Client: What is the target?

Consultant: A barstar (barnase inhibitor) domain-containing protein from the Terrabacteria group, possibly just one domain of it. The site is mainly a helical stretch and a neighboring strand. Nothing here is assayed; the structures and all effects on binding are a model's predictions.

Client: The target's sequence is: MTIENDDQAGPQAGGPVGPGIVLLDPASASDPSEVVRVWRNAGWRIFHMAGGADLDAVLTGFGNTLSFPSWYGHNLDALRDCLADVEGDTAVLWTGWQPFQRGNPQDWGRLVDVIGQRLDEDDLDGFAFLLG

The starting nanobody is: QVQLVESGGGLVQAEGSLRLSCLVSGDVFDILLIGWYRQAPGKQREFVARITGFGFTNYADSVRGRFTISKDNSKKTLYLQMGSLQPEDTAVYYCRLTEGGQYWGQGTQVTVSS

The two are predicted to dock like this:
């Protein structure tokens, strides 16, 4: 899915709708229900993941939020594999990400790179990662 | 609209160096994930290097240690410094931004002669 520059009214809550990683502005980040509504109206399966102070908590959050199978090991390789199997244009809204980034900068980089690897797969459905 | 324009390609001798640039223009909220890809004649396009908004970098094994990706946020420009170039690096190089959509540049040709 490509960013739609078809002049929807004003700035959209939840940022531009489309695949990729999107940092939400503070107003959107403080209103996750509105972000979810906007993205669902655009046809996306959007899920809200909150918190997570370390990598294991974040990986657990992904598994719970996206209903990964029982073989999902809580590691970045397993996350990459499971993300490849997610069907339908899918978005994960992560609120409370900043404490993770500040406390775990190298794990943050590795996590974002895993998302980037998923986005490299041109033949898969769209994936979006919204940071609120 | 987001547009990506690559520049800096050209013909260079083996072991030489080149610096590619990719200017990002248009309605970009923030550049959190951007990278370089390349496609040699008759081959599939392949990942070269990626940089995140907080500066984490990753490289394909074939270029690790020889190429350096960087960005200048104030100029909205992505760079690829290529050193120790070999004929196998000959390809069209593309920048790609995936932020609320997938955007590709037009590509810039790099040709490394022996």
């Amino acid at each position: 899915m490509t960013i739609e520059n078809d002049d929807q009214a004003g700035p959209q809550a939840g940022g531009p709708v489309g695949p990729g990683i999107v940092l939400l502005d503070p107003a959107s980040a403080s209103d996750p229900s509105e972000v979810v509504r906007v993205w669902r109206n655009a046809g996306w399966r959007i899920f809200h993941m909150a918190g997570g102070a370390d990598l294991d908590a974040v990986l657990t959050g992904f598994g719970n939020t996206l209903s990964f199978p029982s073989w999902y090991g809580h590691n970045l390789d397993a996350l990459r594999d499971c993300l490849a199997d997610v069907e339908g244009d899918t978005a994960v809204l992560w609120t409370g990400w900043q404490p993770f980034q500040r406390g775990n900068p190298q794990d943050w980089g590795r996590l974002v790179d895993v998302i980037g690897q998923r986005l490299d797969e041109d033949d898969l459905d769209g994936f979006a990662f919204l940071l609120g | 609209q987001v547009q990506l324009v690559e520049s800096g390609g050209g013909l260079v001798q083996a072991e030489g160096s080149l610096r590619l640039s990719c200017l990002v223009s248009g309605d970009v909220f923030d550049i959190l994930l951007i990278g370089w890809y390349r496609q040699a004649p008759g081959k599939q396009r392949e990942f070269v290097a990626r940089i995140t908004g907080f500066g984490f970098t990753n490289y394909a094994d074939s270029v690790r240690g020889r190429f350096t990706i960087s960005k200048d946020n104030s100029k909205k420009t992505l760079y690829l410094q290529m050193g120790s170039l070999q004929p196998e690096d000959t390809a069209v190089y593309y920048c790609r931004l995936t932020e609320g959509g997938q955007y590709w540049g037009q590509g810039t040709q790099v040709t490394v002669s022996s």

Consultant: Numbering is sequential along each chain, not by an antibody scheme. Replacements are always in the nanobody, and the residues they contact are the target's. Each round is compared with the template, the best design so far.

Client: True or false: Leu33 to Glu with Phe56 to Leu would favor binding.

Consultant: False; predicted binding is far worse, with no reliable pose. In CDR1, Leu33 rests on the target's Ile21; in CDR2, Phe56 covers Gly109, Arg110 and Asp113. Burying a charge or losing the ring could be responsible.

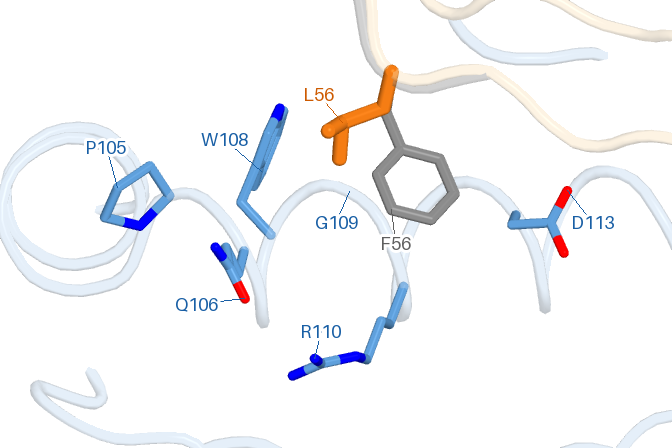
Phe56 to Leu, overlaid on the earlier pose near Gly109, Arg110 and Asp113, with the old side chain gray, the new orange and target residues blue. Here and below, any dashes link polar atoms that lie close in one sampled model; the discussion ignores those that don't recur across predictions.

Client: Claim: Leu32 to Trp with Arg50 to His binds about as well as the template.

Consultant: False; it is predicted to bind far worse and cannot be placed confidently. Leu32, in CDR1, touches the target's strand from Ile21 to Leu23, where tryptophan may be too bulky. Arg50, in CDR2, forms salt bridges with Asp113 and Asp120, which a short, mostly neutral histidine probably cannot keep.

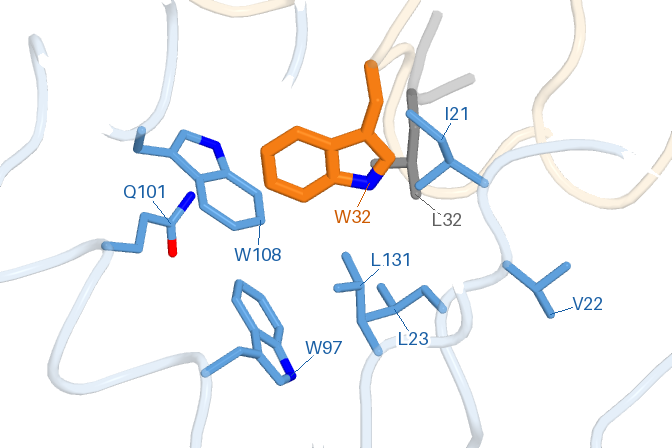
Leu32 to Trp beside the target's Ile21, Val22 and Leu23.

Client: Would Phe54 to Asn tighten or loosen the grip?

Consultant: Tighten it greatly, the model predicts, so this becomes the template. In CDR2, Phe54 lies against the target's Trp97, Gln101 and Trp108. Asparagine keeps Trp108 and hydrogen-bonds to Pro105's backbone. The pose shifts: the nanobody's Leu33 gains Val112, Tyr103 reaches Asn5, and Gly100 moves its backbone hydrogen bond from Pro19 to Ile21. The smaller, polar side chain may allow better seating.

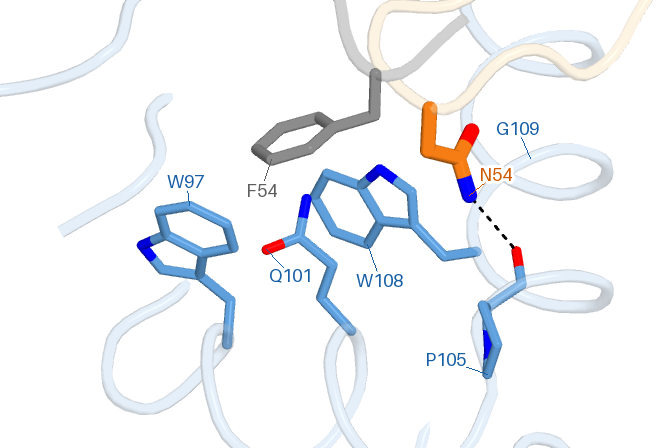
Phe54 to Asn among the target's Trp97, Gln101, Pro105 and Trp108.

Client: True or false: Leu32 to Met with Phe56 to Leu would favor binding.

Consultant: False; predicted binding weakens. Methionine keeps the target's Ile21 and adds Trp108, but Leu56 holds only Gly109, losing Arg110 and Asp113. That loss may outweigh the gain.

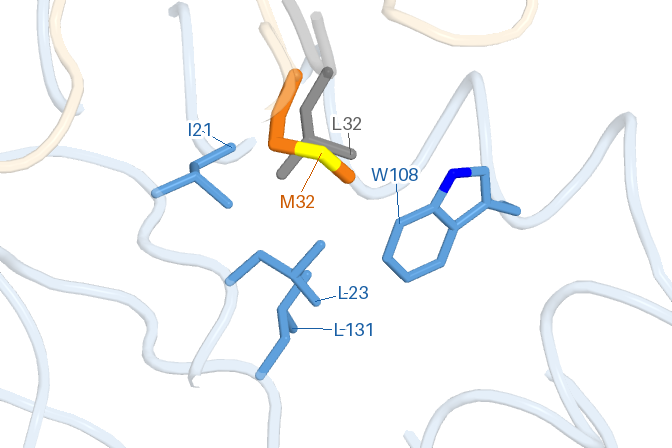
Leu32 to Met near the target's Ile21 and Trp108.

Client: Claim: Gly101 to Tyr binds about as well as the template.

Consultant: False; it is expected to bind worse. This CDR3 glycine grazes the target's Pro19, whereas tyrosine rests on Pro16. The contacts don't explain the decline; perhaps the loop needs glycine's flexibility.

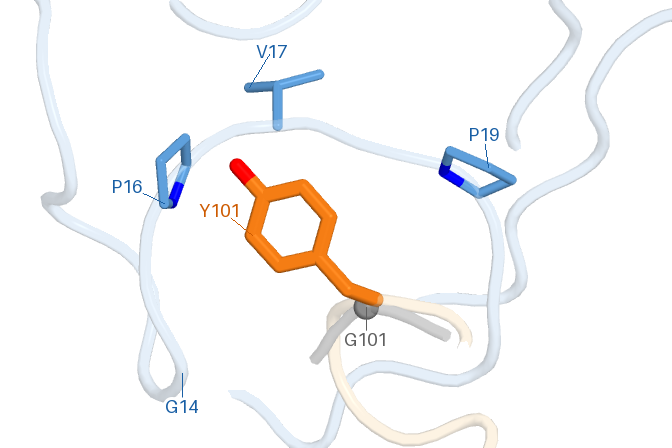
Gly101 to Tyr near the target's Pro16 and Pro19.

Client: Would Arg50 to Tyr with Phe56 to Lys tighten or loosen the grip?

Consultant: Loosen it sharply in the prediction, leaving no dependable pose. Tyrosine cannot form Arg50's salt bridges, and lysine trades a flat ring for a positive charge near the target's Arg110.

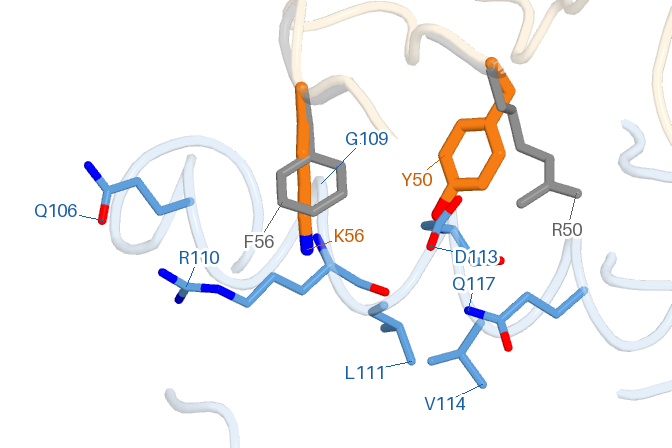
Arg50 to Tyr and Phe56 to Lys, overlaid on the earlier pose near Arg110, Asp113 and Gln117.

Client: True or false: Phe56 to His with Tyr103 to Val would favor binding.

Consultant: False; computed binding is much weaker. Histidine keeps all three of Phe56's partners, while valine, in CDR3, only brushes the target's Asn5, where tyrosine packs. So modest a change in contacts leaves the size of the drop unexplained.

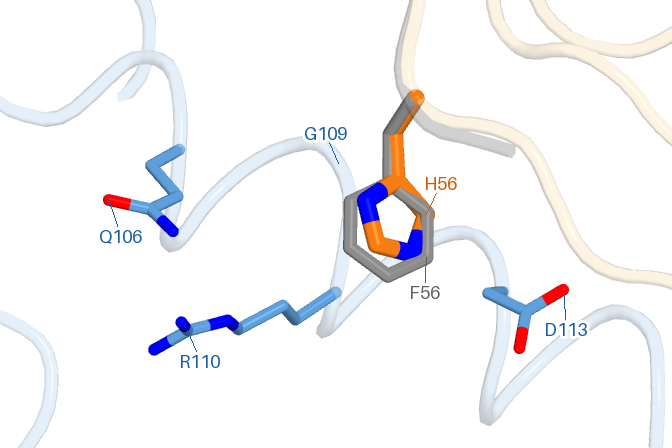
Phe56 to His by the target's Gly109, Arg110 and Asp113.

Client: Claim: Arg50 to Gly binds about as well as the template.

Consultant: False; predicted binding is far worse, with no settled pose. Glycine gives up the salt bridges to the target's Asp113 and Asp120 and the packing on Gly116 and Gln117. Made alone, this replacement points to arginine as an anchor.

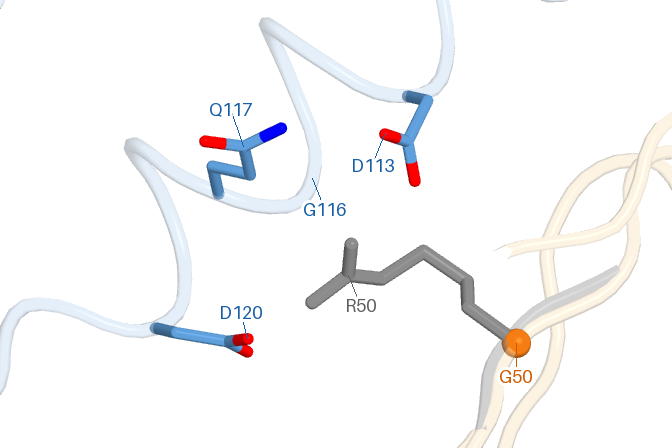
Arg50 to Gly, overlaid on the earlier pose near Asp113, Gly116, Gln117 and Asp120.

Client: Would Asp30 to Tyr with Leu33 to Ala tighten or loosen the grip?

Consultant: Loosen it greatly, by prediction, and the pose becomes uncertain. Asp30, in CDR1, only skims the target's Leu23, but Leu33 spans Ile21 and Val112. Alanine may leave a hydrophobic gap, though tyrosine could share the blame.

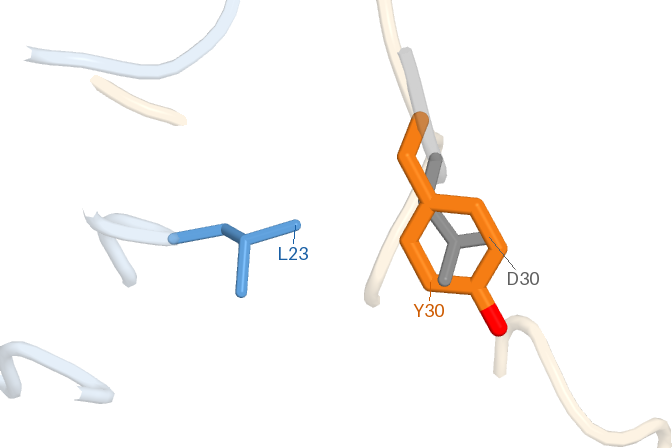
Asp30 to Tyr near the target's Leu23.

Client: True or false: Thr98 to Arg with Tyr103 to Phe would favor binding.

Consultant: False; predicted binding is about unchanged, so the template stays. In CDR3, Arg98 keeps threonine's backbone hydrogen bond with the target's Ile21, adds one to Leu119's backbone and pairs with Asp120. However, the nanobody's Arg96 loses its own Asp120 salt bridge, and Phe103 lets go of Asn5. Gains and losses may cancel.

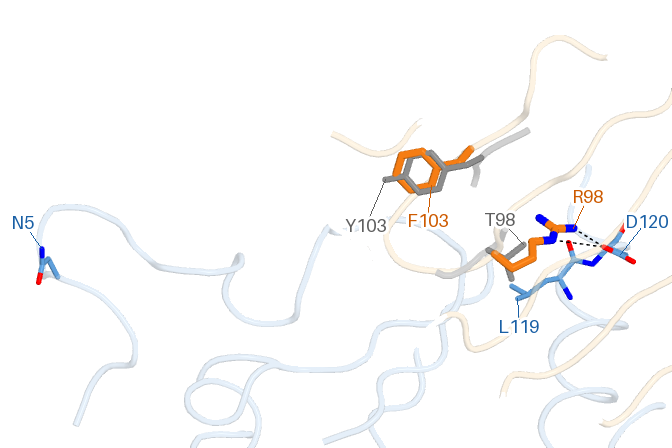
Thr98 to Arg and Tyr103 to Phe with the target's Asn5, Leu119 and Asp120.

Client: Claim: Phe56 to Glu binds about as well as the template.

Consultant: False; it is modelled as far worse, without a trustworthy pose. Glutamate might pair with the target's Arg110, but it removes the ring and brings negative charge near Asp113, which probably matters more.

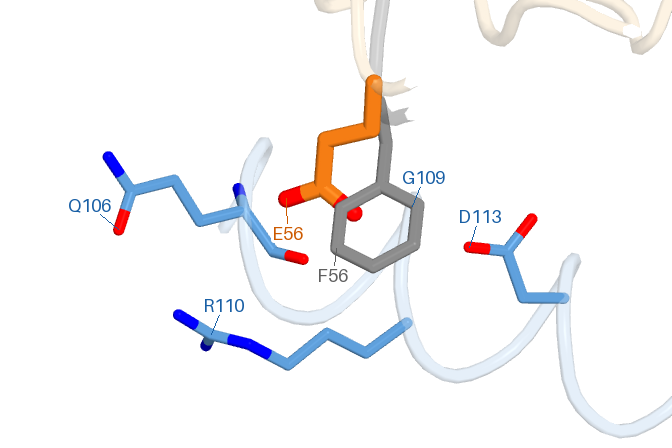
Phe56 to Glu near the target's Gly109, Arg110 and Asp113.

Client: Would Phe56 to Tyr with Glu99 to Ser tighten or loosen the grip?

Consultant: Tighten it, the model predicts, and both join the template. Tyrosine still covers the target's Gly109, Arg110 and Asp113. In CDR3, Glu99 grazes Ile21 and Leu23, serine only Ile21. The contacts reveal no clear cause; a hydroxyl in polar surroundings or one less charge on an acidic target could help.

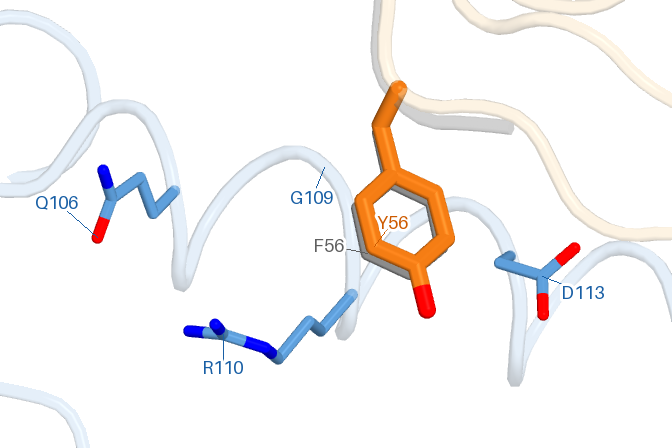
Phe56 to Tyr against the target's Gly109, Arg110 and Asp113.

Client: True or false: Leu33 to Phe with Gly100 to Tyr would favor binding.

Consultant: False; expected binding falls steeply, and no pose is convincing. Leu33 sits against the target's Ile21 and Val112, and Gly100, in CDR3, pairs backbones with Ile21. Either new ring could crowd this close fit.

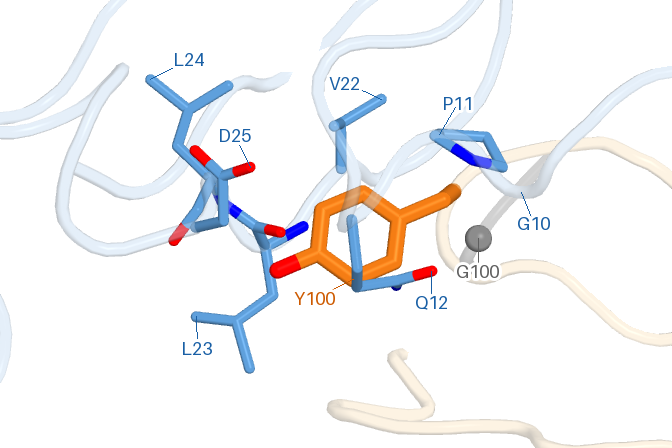
Gly100 to Tyr, overlaid on the earlier pose near Val22, Leu23 and Leu24.

Client: Claim: Leu32 to Trp with Tyr56 to Phe binds about as well as the template.

Consultant: False; it is predicted to bind far worse. The pose shifts: Trp32 leaves the target's Ile21 and just brushes Leu23, Phe56 moves to Pro105, and the nanobody's Asn58 loses its hydrogen bond to Asp113. Earlier templates accommodate Phe56, so tryptophan is the likelier cause.

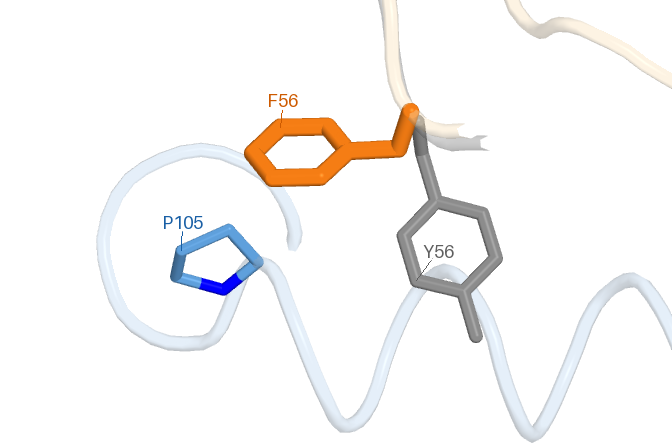
Tyr56 to Phe near the target's Pro105, with the old binder overlaid on the new pose.

Client: Would Arg96 to Lys with Thr98 to Phe tighten or loosen the grip?

Consultant: Tighten it, by prediction, making this the template. In CDR3, lysine keeps the salt bridge to the target's Asp120 but loses arginine's hydrogen bond to Leu119's backbone. As the pose shifts, Phe98 retains the backbone bond with Ile21 and adds packing on Ile21, Gly116, Leu119 and Asp120. Filling that space plausibly helps, though neither replacement is tried alone.

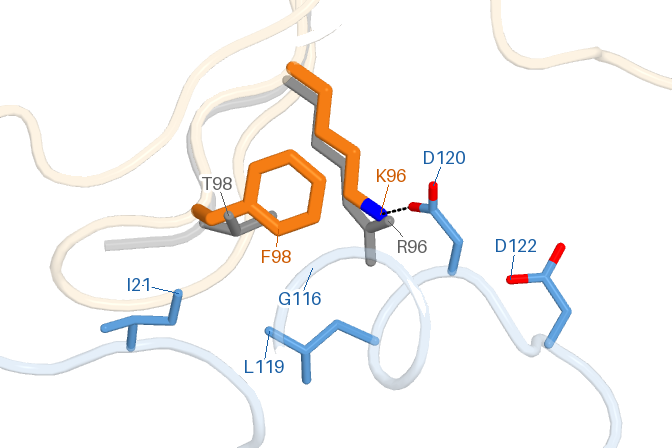
Arg96 to Lys and Thr98 to Phe by the target's Ile21, Gly116, Leu119 and Asp120.

Client: True or false: Tyr56 to Leu would favor binding.

Consultant: False; predicted binding is far worse. The pose shifts, and leucine keeps the target's Gly109 but loses Arg110 and Asp113. A branched side chain apparently cannot cover this helix face as a broad ring does.

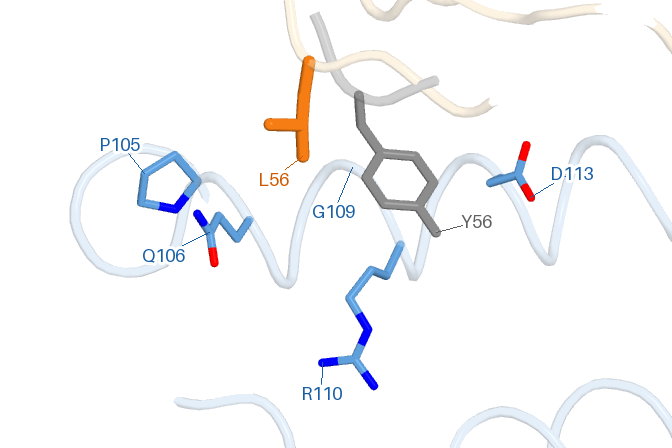
Tyr56 to Leu near the target's Gly109, Arg110 and Asp113.

Client: Which design is best overall?

Consultant: The one carrying Asn54, Tyr56, Lys96, Phe98 and Ser99. It has a confidently modelled interface and is predicted to bind far better than the start.

Its sequence is: QVQLVESGGGLVQAEGSLRLSCLVSGDVFDILLIGWYRQAPGKQREFVARITGNGYTNYADSVRGRFTISKDNSKKTLYLQMGSLQPEDTAVYYCKLFSGGQYWGQGTQVTVSS

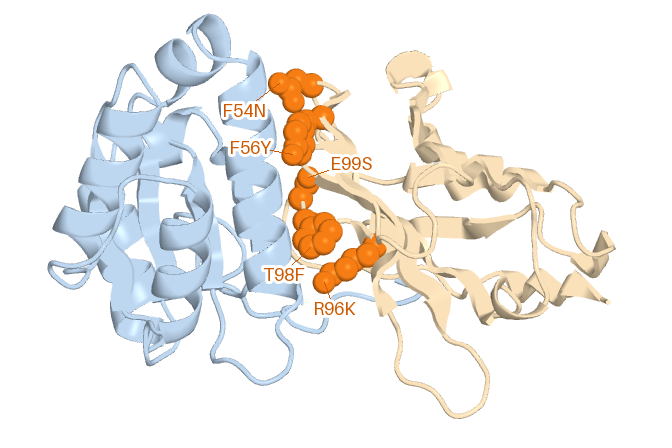
The final complex, with the target pale blue, the nanobody pale orange and side chains differing from the start as orange spheres.

Client: What does this target want from a binder?

Consultant: The predictions favor positive charge facing its Asp113 and Asp120, from the nanobody's Arg50 and Lys96, supported by hydrogen bonds from Asn58 and the framework's Tyr37. They favor a small polar Asn54 at the target's Pro105, and tyrosine or phenylalanine at 56, across Gly109, Arg110 and Asp113. Around the target's Ile21, the best design uses leucines at 32 and 33, Phe98 reaching toward Leu119, and backbone pairing through 98 and Gly100.

They disfavor losing Arg50, putting leucine or glutamate at 56, and placing tyrosine at 101. Bulky rings at 32, 33 or 100, and charge or a very small side chain at 33, also look unfavorable, though that evidence comes only from paired replacements.